Mutating a minibinder against a Methanimicrococcus TfoX domain protein

The target is a TfoX C-terminal domain-containing protein from Methanimicrococcus.

Target sequence: MGCCKKKIQNQNAERKQNTESKQNALSAEIEKLEDMPNIGKVVAEKLREVGIETPDQLRAAGSREALLRLRERDSGACLSMLCGLEGAICGVRWHDLPEETKAELKFFHKNLE

Starting minibinder: GKVPLTLGTNPYPFYMTEKELKKLLKDQGIDVKPENVELVMLDFDKDRDMFYVDVLEKNVEGPFKEVRVKRKSKKGKKIRKIYIKLLKQQ

Predicted starting complex, target first:
Amino acid sequence: MGCCKKKIQNQNAERKQNTESKQNALSAEIEKLEDMPNIGKVVAEKLREVGIETPDQLRAAGSREALLRLRERDSGACLSMLCGLEGAICGVRWHDLPEETKAELKFFHKNLE
Amino acid sequence: GKVPLTLGTNPYPFYMTEKELKKLLKDQGIDVKPENVELVMLDFDKDRDMFYVDVLEKNVEGPFKEVRVKRKSKKGKKIRKIYIKLLKQQ
């Protein structure tokens, strides 16, 4: 039961040229990296530099892969950034992630050294 | 040596002396020996008006040691002083 359990627009399969246009506008309005929790301009810029330009791309890559890409370009990527990325994917401030998830991120980051 | 501290999700840590770390742990009631601290993460939740202090211990499995502190509380005012001090180092 991961944070990605909720489907995006799962009821939009009905024919809706007007509905599709409204949903696209709403998605564009709120679907920037900077609109995600935990993600500010600095982190968003760094993500774009490694080919992660949208929230959907970040969700697809996952927090761990995203961190690995960031570390290849910038050794400053750290545990707080990893936690922030996972929280963003799950749609919450990272402090509200399940404790098991935080422990897994901590373990992953420790093994990078 | 000095102990790293991050503000929010900023990837670049600040560094605390052991004396500064001891004061933070004591003031916030965090039961961790300073020599066992690997990283401190500070954050502010504007919507809840709370500071978060999370401590990563060396060689400890499981969750972070965390306290959540109201900004206007006695403990919160001490965290605010740390924020101001660190921001002046920029």

All structures and binding effects described here are computed, not measured.

The first mutant, R68Y in the binder's fifth strand, is predicted to bind more weakly than its parent, the starting design. R68 forms a salt bridge with target D96 and a hydrogen bond to the backbone of target H95. Tyrosine has no lasting target contact, and new polar contacts elsewhere apparently do not compensate.

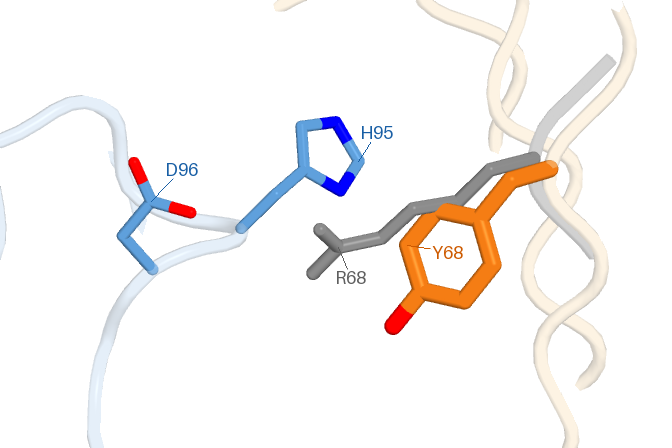
R68Y beside target H95 and D96, with the old side chain in gray, the new one in orange and target residues in blue. In every panel, a dashed line is a polar contact in that particular model; the description keeps to bonds found in a majority of the models.

R68Q is a predicted loss. Glutamine can donate hydrogen bonds, yet it keeps neither of arginine's links. Both substitutions suggest that this site needs reach and positive charge, and R68 stays.

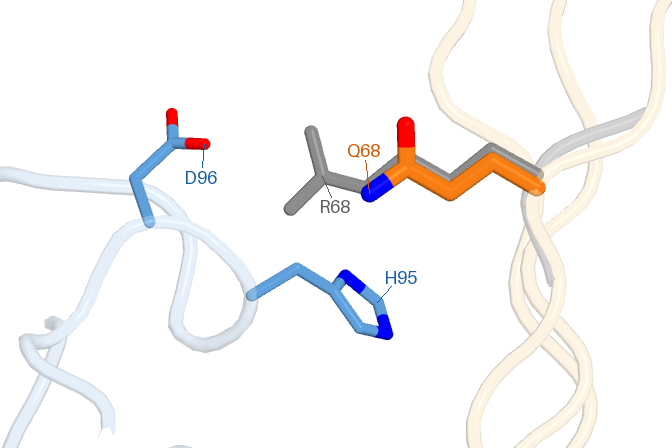
R68Q with target H95 and D96.

D54E, in strand 4, is predicted to destabilize the complex severely. Aspartate rests against target W94, while the glutamate mutant cannot be placed reliably on the target. The charge is unchanged, so perhaps there is no room for the extra methylene.

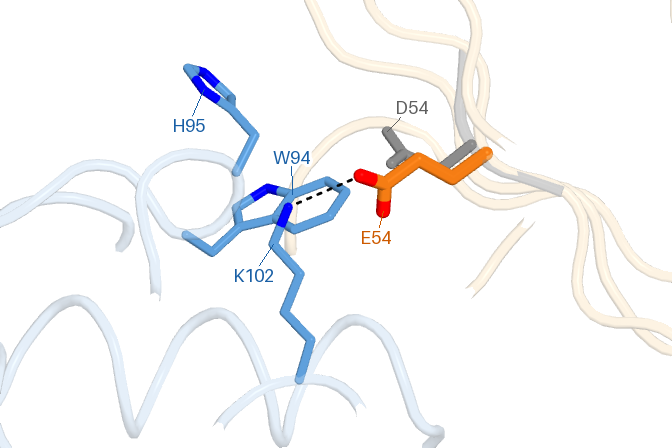
D54E with target W94, H95 and K102.

In strand 3, D43Y is expected to hurt badly. D43 pairs with the positive charge of target R93 and lies against target H95. With tyrosine, no dependable binding arrangement emerges, plausibly because a bulky neutral ring replaces a compact salt-bridge partner.

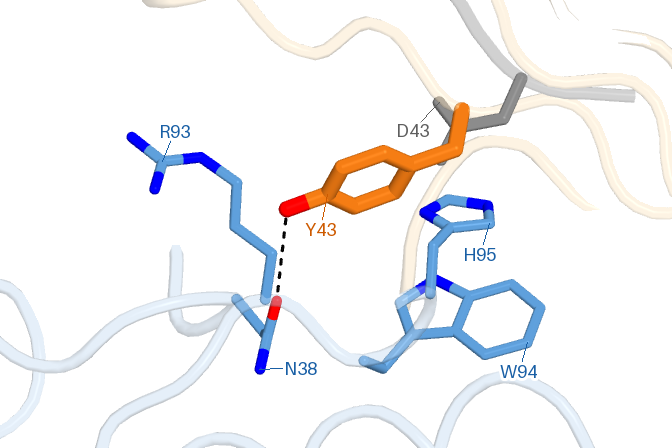
D43Y with target N38, R93, W94 and H95.

P13K, in strand 2, is predicted to bind more tightly and becomes the parent. Proline has no persistent target contact, and lysine only grazes target G76 and C78. Elsewhere, binder Y52 gains contact with target R93, while binder Y12 loses its hold on target K46. With so little direct contact, the benefit may come from removing proline, which lacks a backbone NH and often fits poorly in strands.

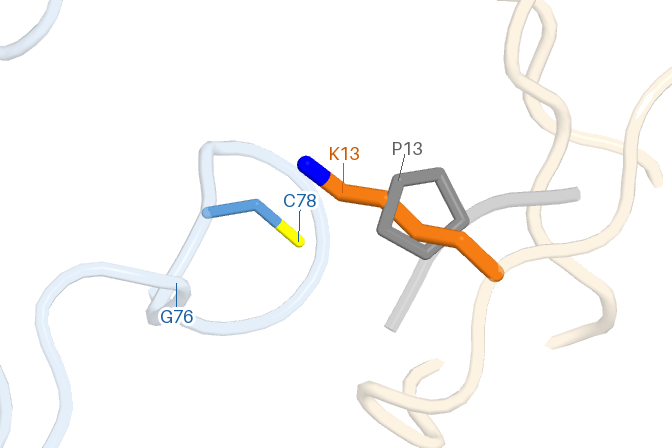
P13K with target G76 and C78.

P4E, in strand 1, is a predicted gain and is carried forward alongside P13K. Neither residue touches the target consistently, although the backbone of binder G8 acquires a hydrogen bond to target S80. The effect seems indirect, perhaps a small adjustment of the strand once proline is gone.

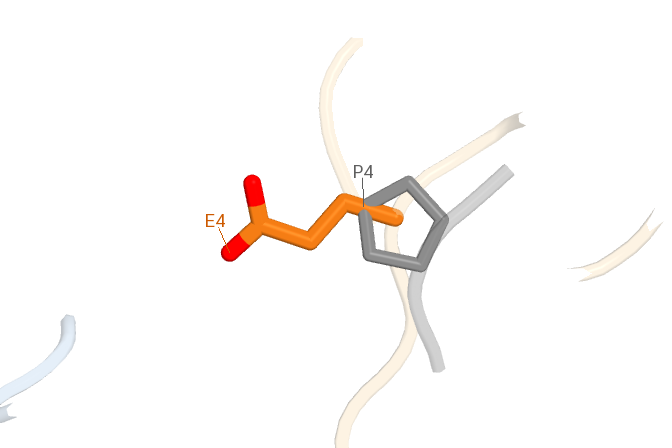
P4E, with no target residue near enough to draw.

The loop mutation T9G is predicted to stabilize the complex greatly, so it joins the parent. Threonine hydrogen-bonds to the backbone of target N38 and touches target S80, whereas glycine makes a backbone-to-backbone hydrogen bond with target G40. Binder E4 now meets target C78 and hydrogen-bonds to the backbone of target L79 and S80. In exchange, binder T6 and G8 lose their bonds to S80, and binder P11 leaves target V42. Glycine's small size and flexibility probably let the loop settle differently and bring E4 into play.

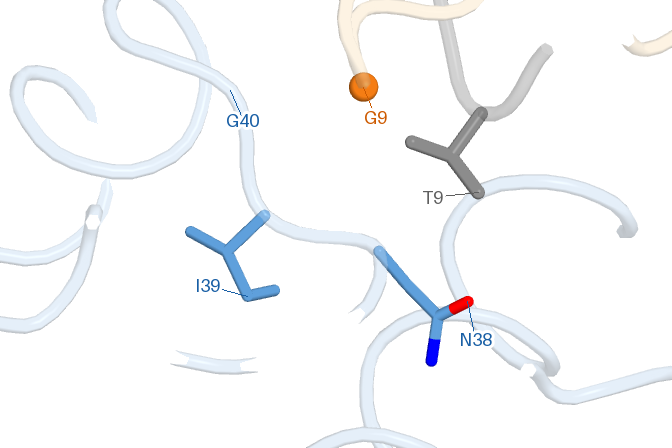
T9G with target N38, I39 and G40, the old binder overlaid on the new pose.

E4Q brings a large predicted loss. In the parent, glutamate hydrogen-bonds to the target backbone at L79 and S80 and to the S80 side chain. The glutamine mutant has no trustworthy bound structure. Since the two residues have nearly the same shape, the likely requirement is the carboxylate, a strong acceptor for backbone NH groups.

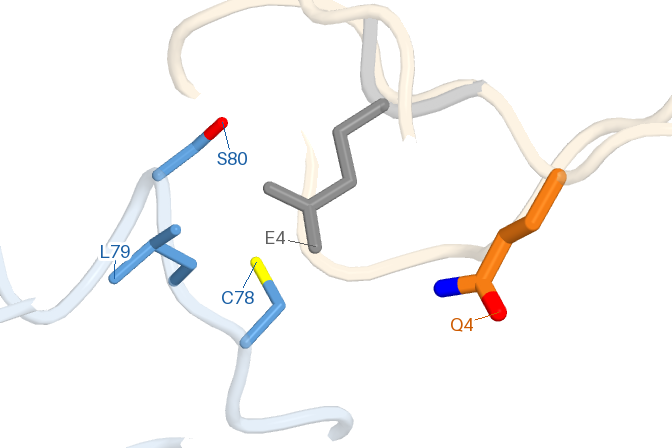
E4Q with target C78, L79 and S80, the mutant overlaid on the parent's pose.

F64Y, in a loop, leaves predicted binding about the same and is not kept. Both rings lie against target K102 and K106. Tyrosine trades target L79 for W94 and adds a hydrogen bond to the K102 backbone, but binder G62 loses its bond to K106. These changes may simply cancel.

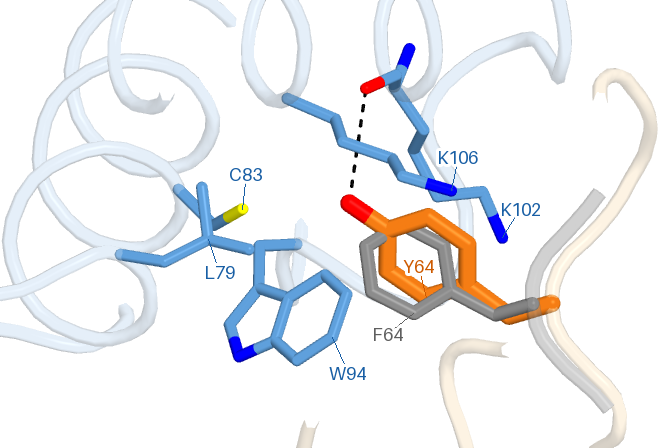
F64Y with target L79, C83, W94, K102 and K106.

T6S, in strand 1, is predicted to be neutral, so threonine stays. Either residue only brushes target S80, suggesting that threonine's methyl group matters little. Binder F64 loses contact with target K102 at no evident cost.

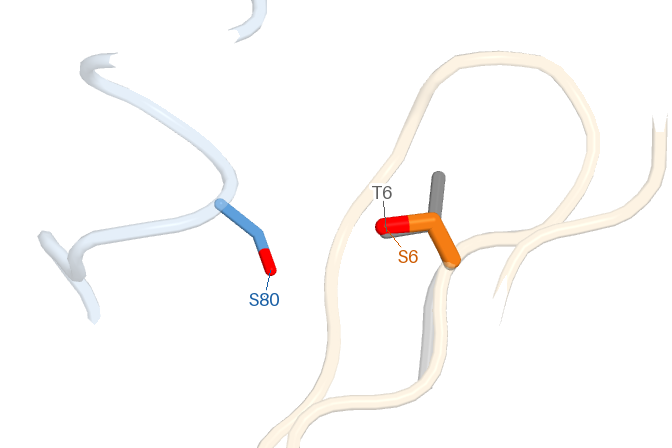
T6S with target S80.

The strand 4 mutant Y52H is predicted to bind far more weakly. Tyrosine lies against both target R93 and H95. Histidine keeps H95 and even hydrogen-bonds to it, but gives up R93. Binder D54 and F64 also lose packing, and like charges draw together: binder R48 with target R93, and binder E66 with target E99. The larger ring may help seat this whole face, something a new hydrogen bond does not replace.

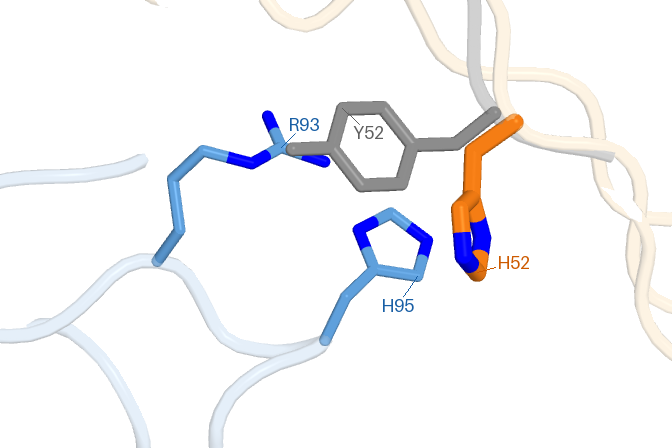
Y52H with target R93 and H95.

K13V makes little predicted difference, and the parent keeps lysine. By now K13 contacts target G76 and C78 and hydrogen-bonds to the backbone of target A77, none of which valine maintains. Binder G9 and N10 also lose contacts at target G40 and V42, while N10 gains a hydrogen bond to target K46. The contacts do not readily explain this tolerance, but it fits the idea that removing proline is what counts here.

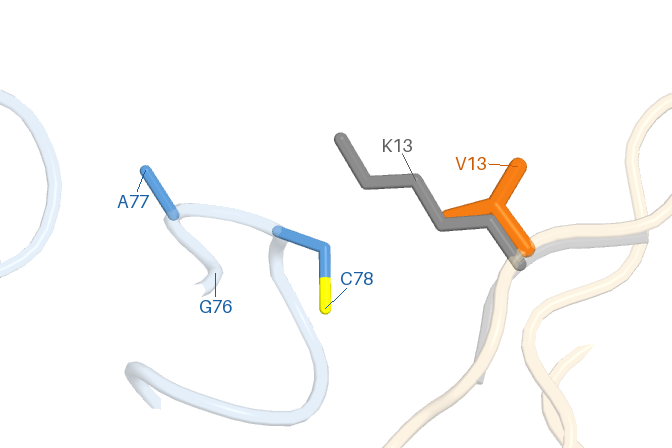
K13V with target G76, A77 and C78.

Y52N is expected to hurt greatly. The ring that spans target R93 and H95 is gone, and the mutant's position on the target becomes uncertain. As with histidine, a smaller polar side chain seems unable to supply tyrosine's broad surface.

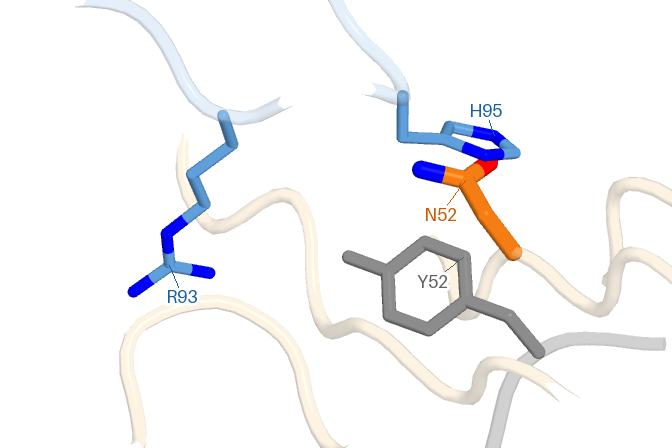
Y52N with target R93 and H95.

E4M is predicted to destabilize the complex sharply. Methionine retains none of glutamate's contacts with target C78, L79 and S80, and binder L39 and M41 also come away from L79. Together with E4Q, this suggests that a side chain of similar length is not enough without the carboxylate.

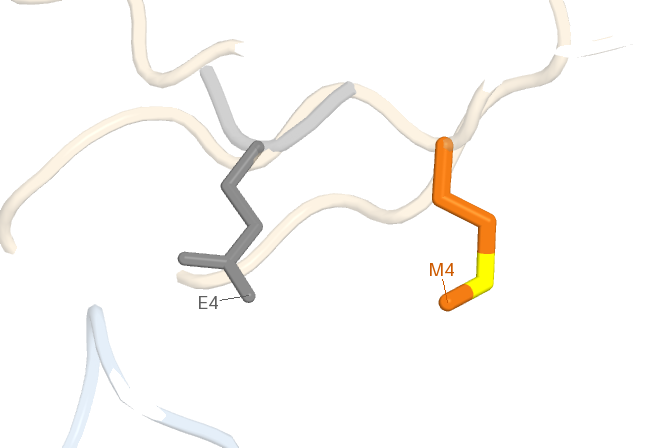
E4M, with the old binder overlaid on the new pose and no target residue near enough to draw.

For N10M, in strand 2, the predicted loss is large. Asparagine nestles against target G40 and V42 and hydrogen-bonds to the backbone of target V42 and V43. Methionine finds no stable partner, and binder E4 loses its bonds to the target backbone too. A small polar amide probably anchors this segment in a way a longer hydrophobic chain cannot.

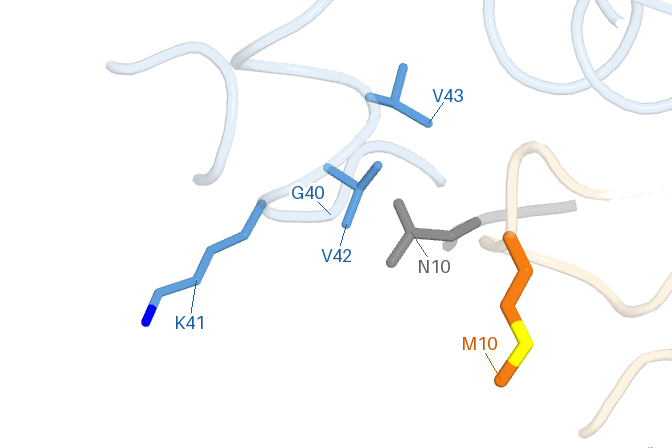
N10M with target G40, K41, V42 and V43.

K13E is expected neither to help nor to hurt, and is not adopted. Glutamate still touches target C78 but drops lysine's contacts with target G76 and A77. With lysine, valine and glutamate faring alike, charge appears unimportant here.

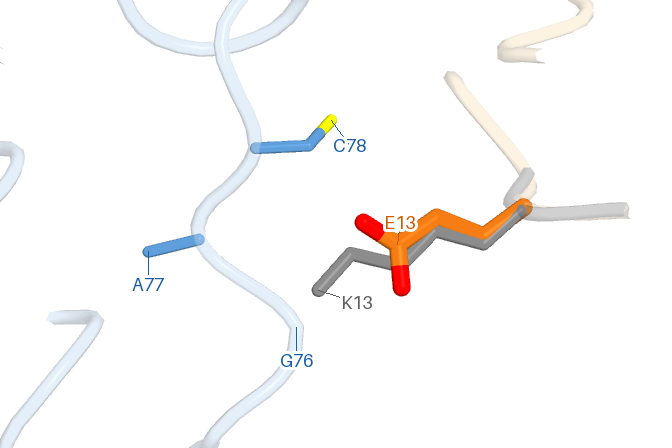
K13E with target G76, A77 and C78.

With L56T, in strand 4, the design is predicted to bind much more weakly. Leucine sits against target K106, whereas threonine only skims K106 and target L79. Binder Y52 also loses target R93, though binder F64 gains target C83. Threonine is probably too short and polar to cover the hydrocarbon part of the lysine side chain.

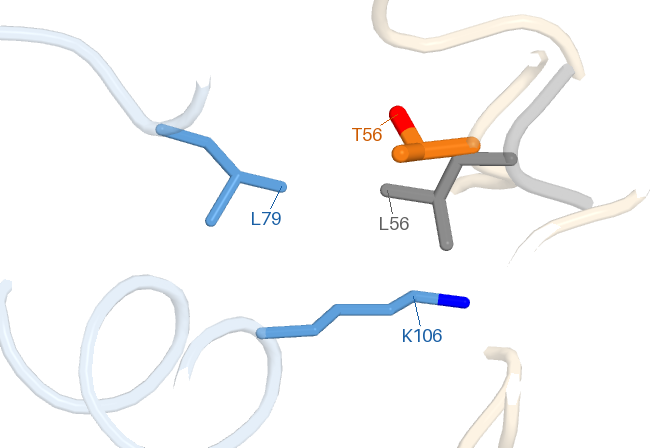
L56T with target L79 and K106.

The best design overall carries P4E, T9G and P13K. It has a confidently modelled interface and is predicted to bind far more tightly than the starting design.

Final sequence: GKVELTLGGNPYKFYMTEKELKKLLKDQGIDVKPENVELVMLDFDKDRDMFYVDVLEKNVEGPFKEVRVKRKSKKGKKIRKIYIKLLKQQ

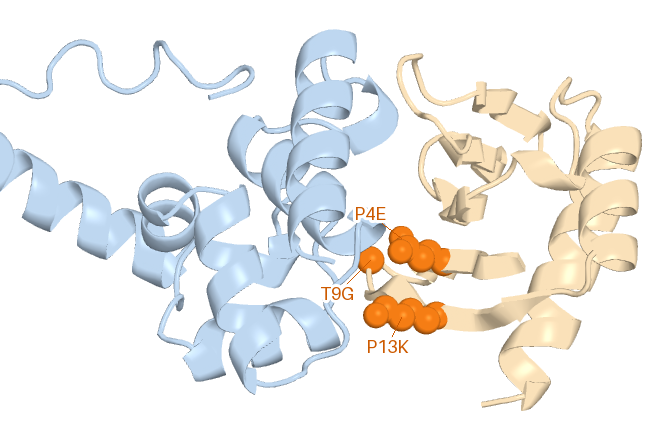
The final complex, with the target in pale blue, the binder in pale orange and the side chains that differ from the start as orange spheres.

The predictions favor a binder that hydrogen-bonds to two stretches of this target's backbone. Binder E4 supplies a carboxylate for target L79 and S80, while flexible G9 and the small amide of N10 engage target G40, V42 and V43. Around target R93 to D96, they favor complementary charge and close fit: aspartate at binder position 43 for R93, arginine at 68 for D96, a broad tyrosine ring at 52 across R93 and H95, and a short aspartate at 54 against W94. Target K106 is well served by leucine at binder position 56 and either phenylalanine or tyrosine at 64.

There is some freedom at binder position 6, which accepts threonine or serine, and at 13, where lysine, valine and glutamate all serve. The predictions argue against proline at 4 or 13, threonine at 9, neutral replacements at 4, 43 or 68, methionine at 10, a longer side chain at 54, and smaller polar ones at 52 or 56.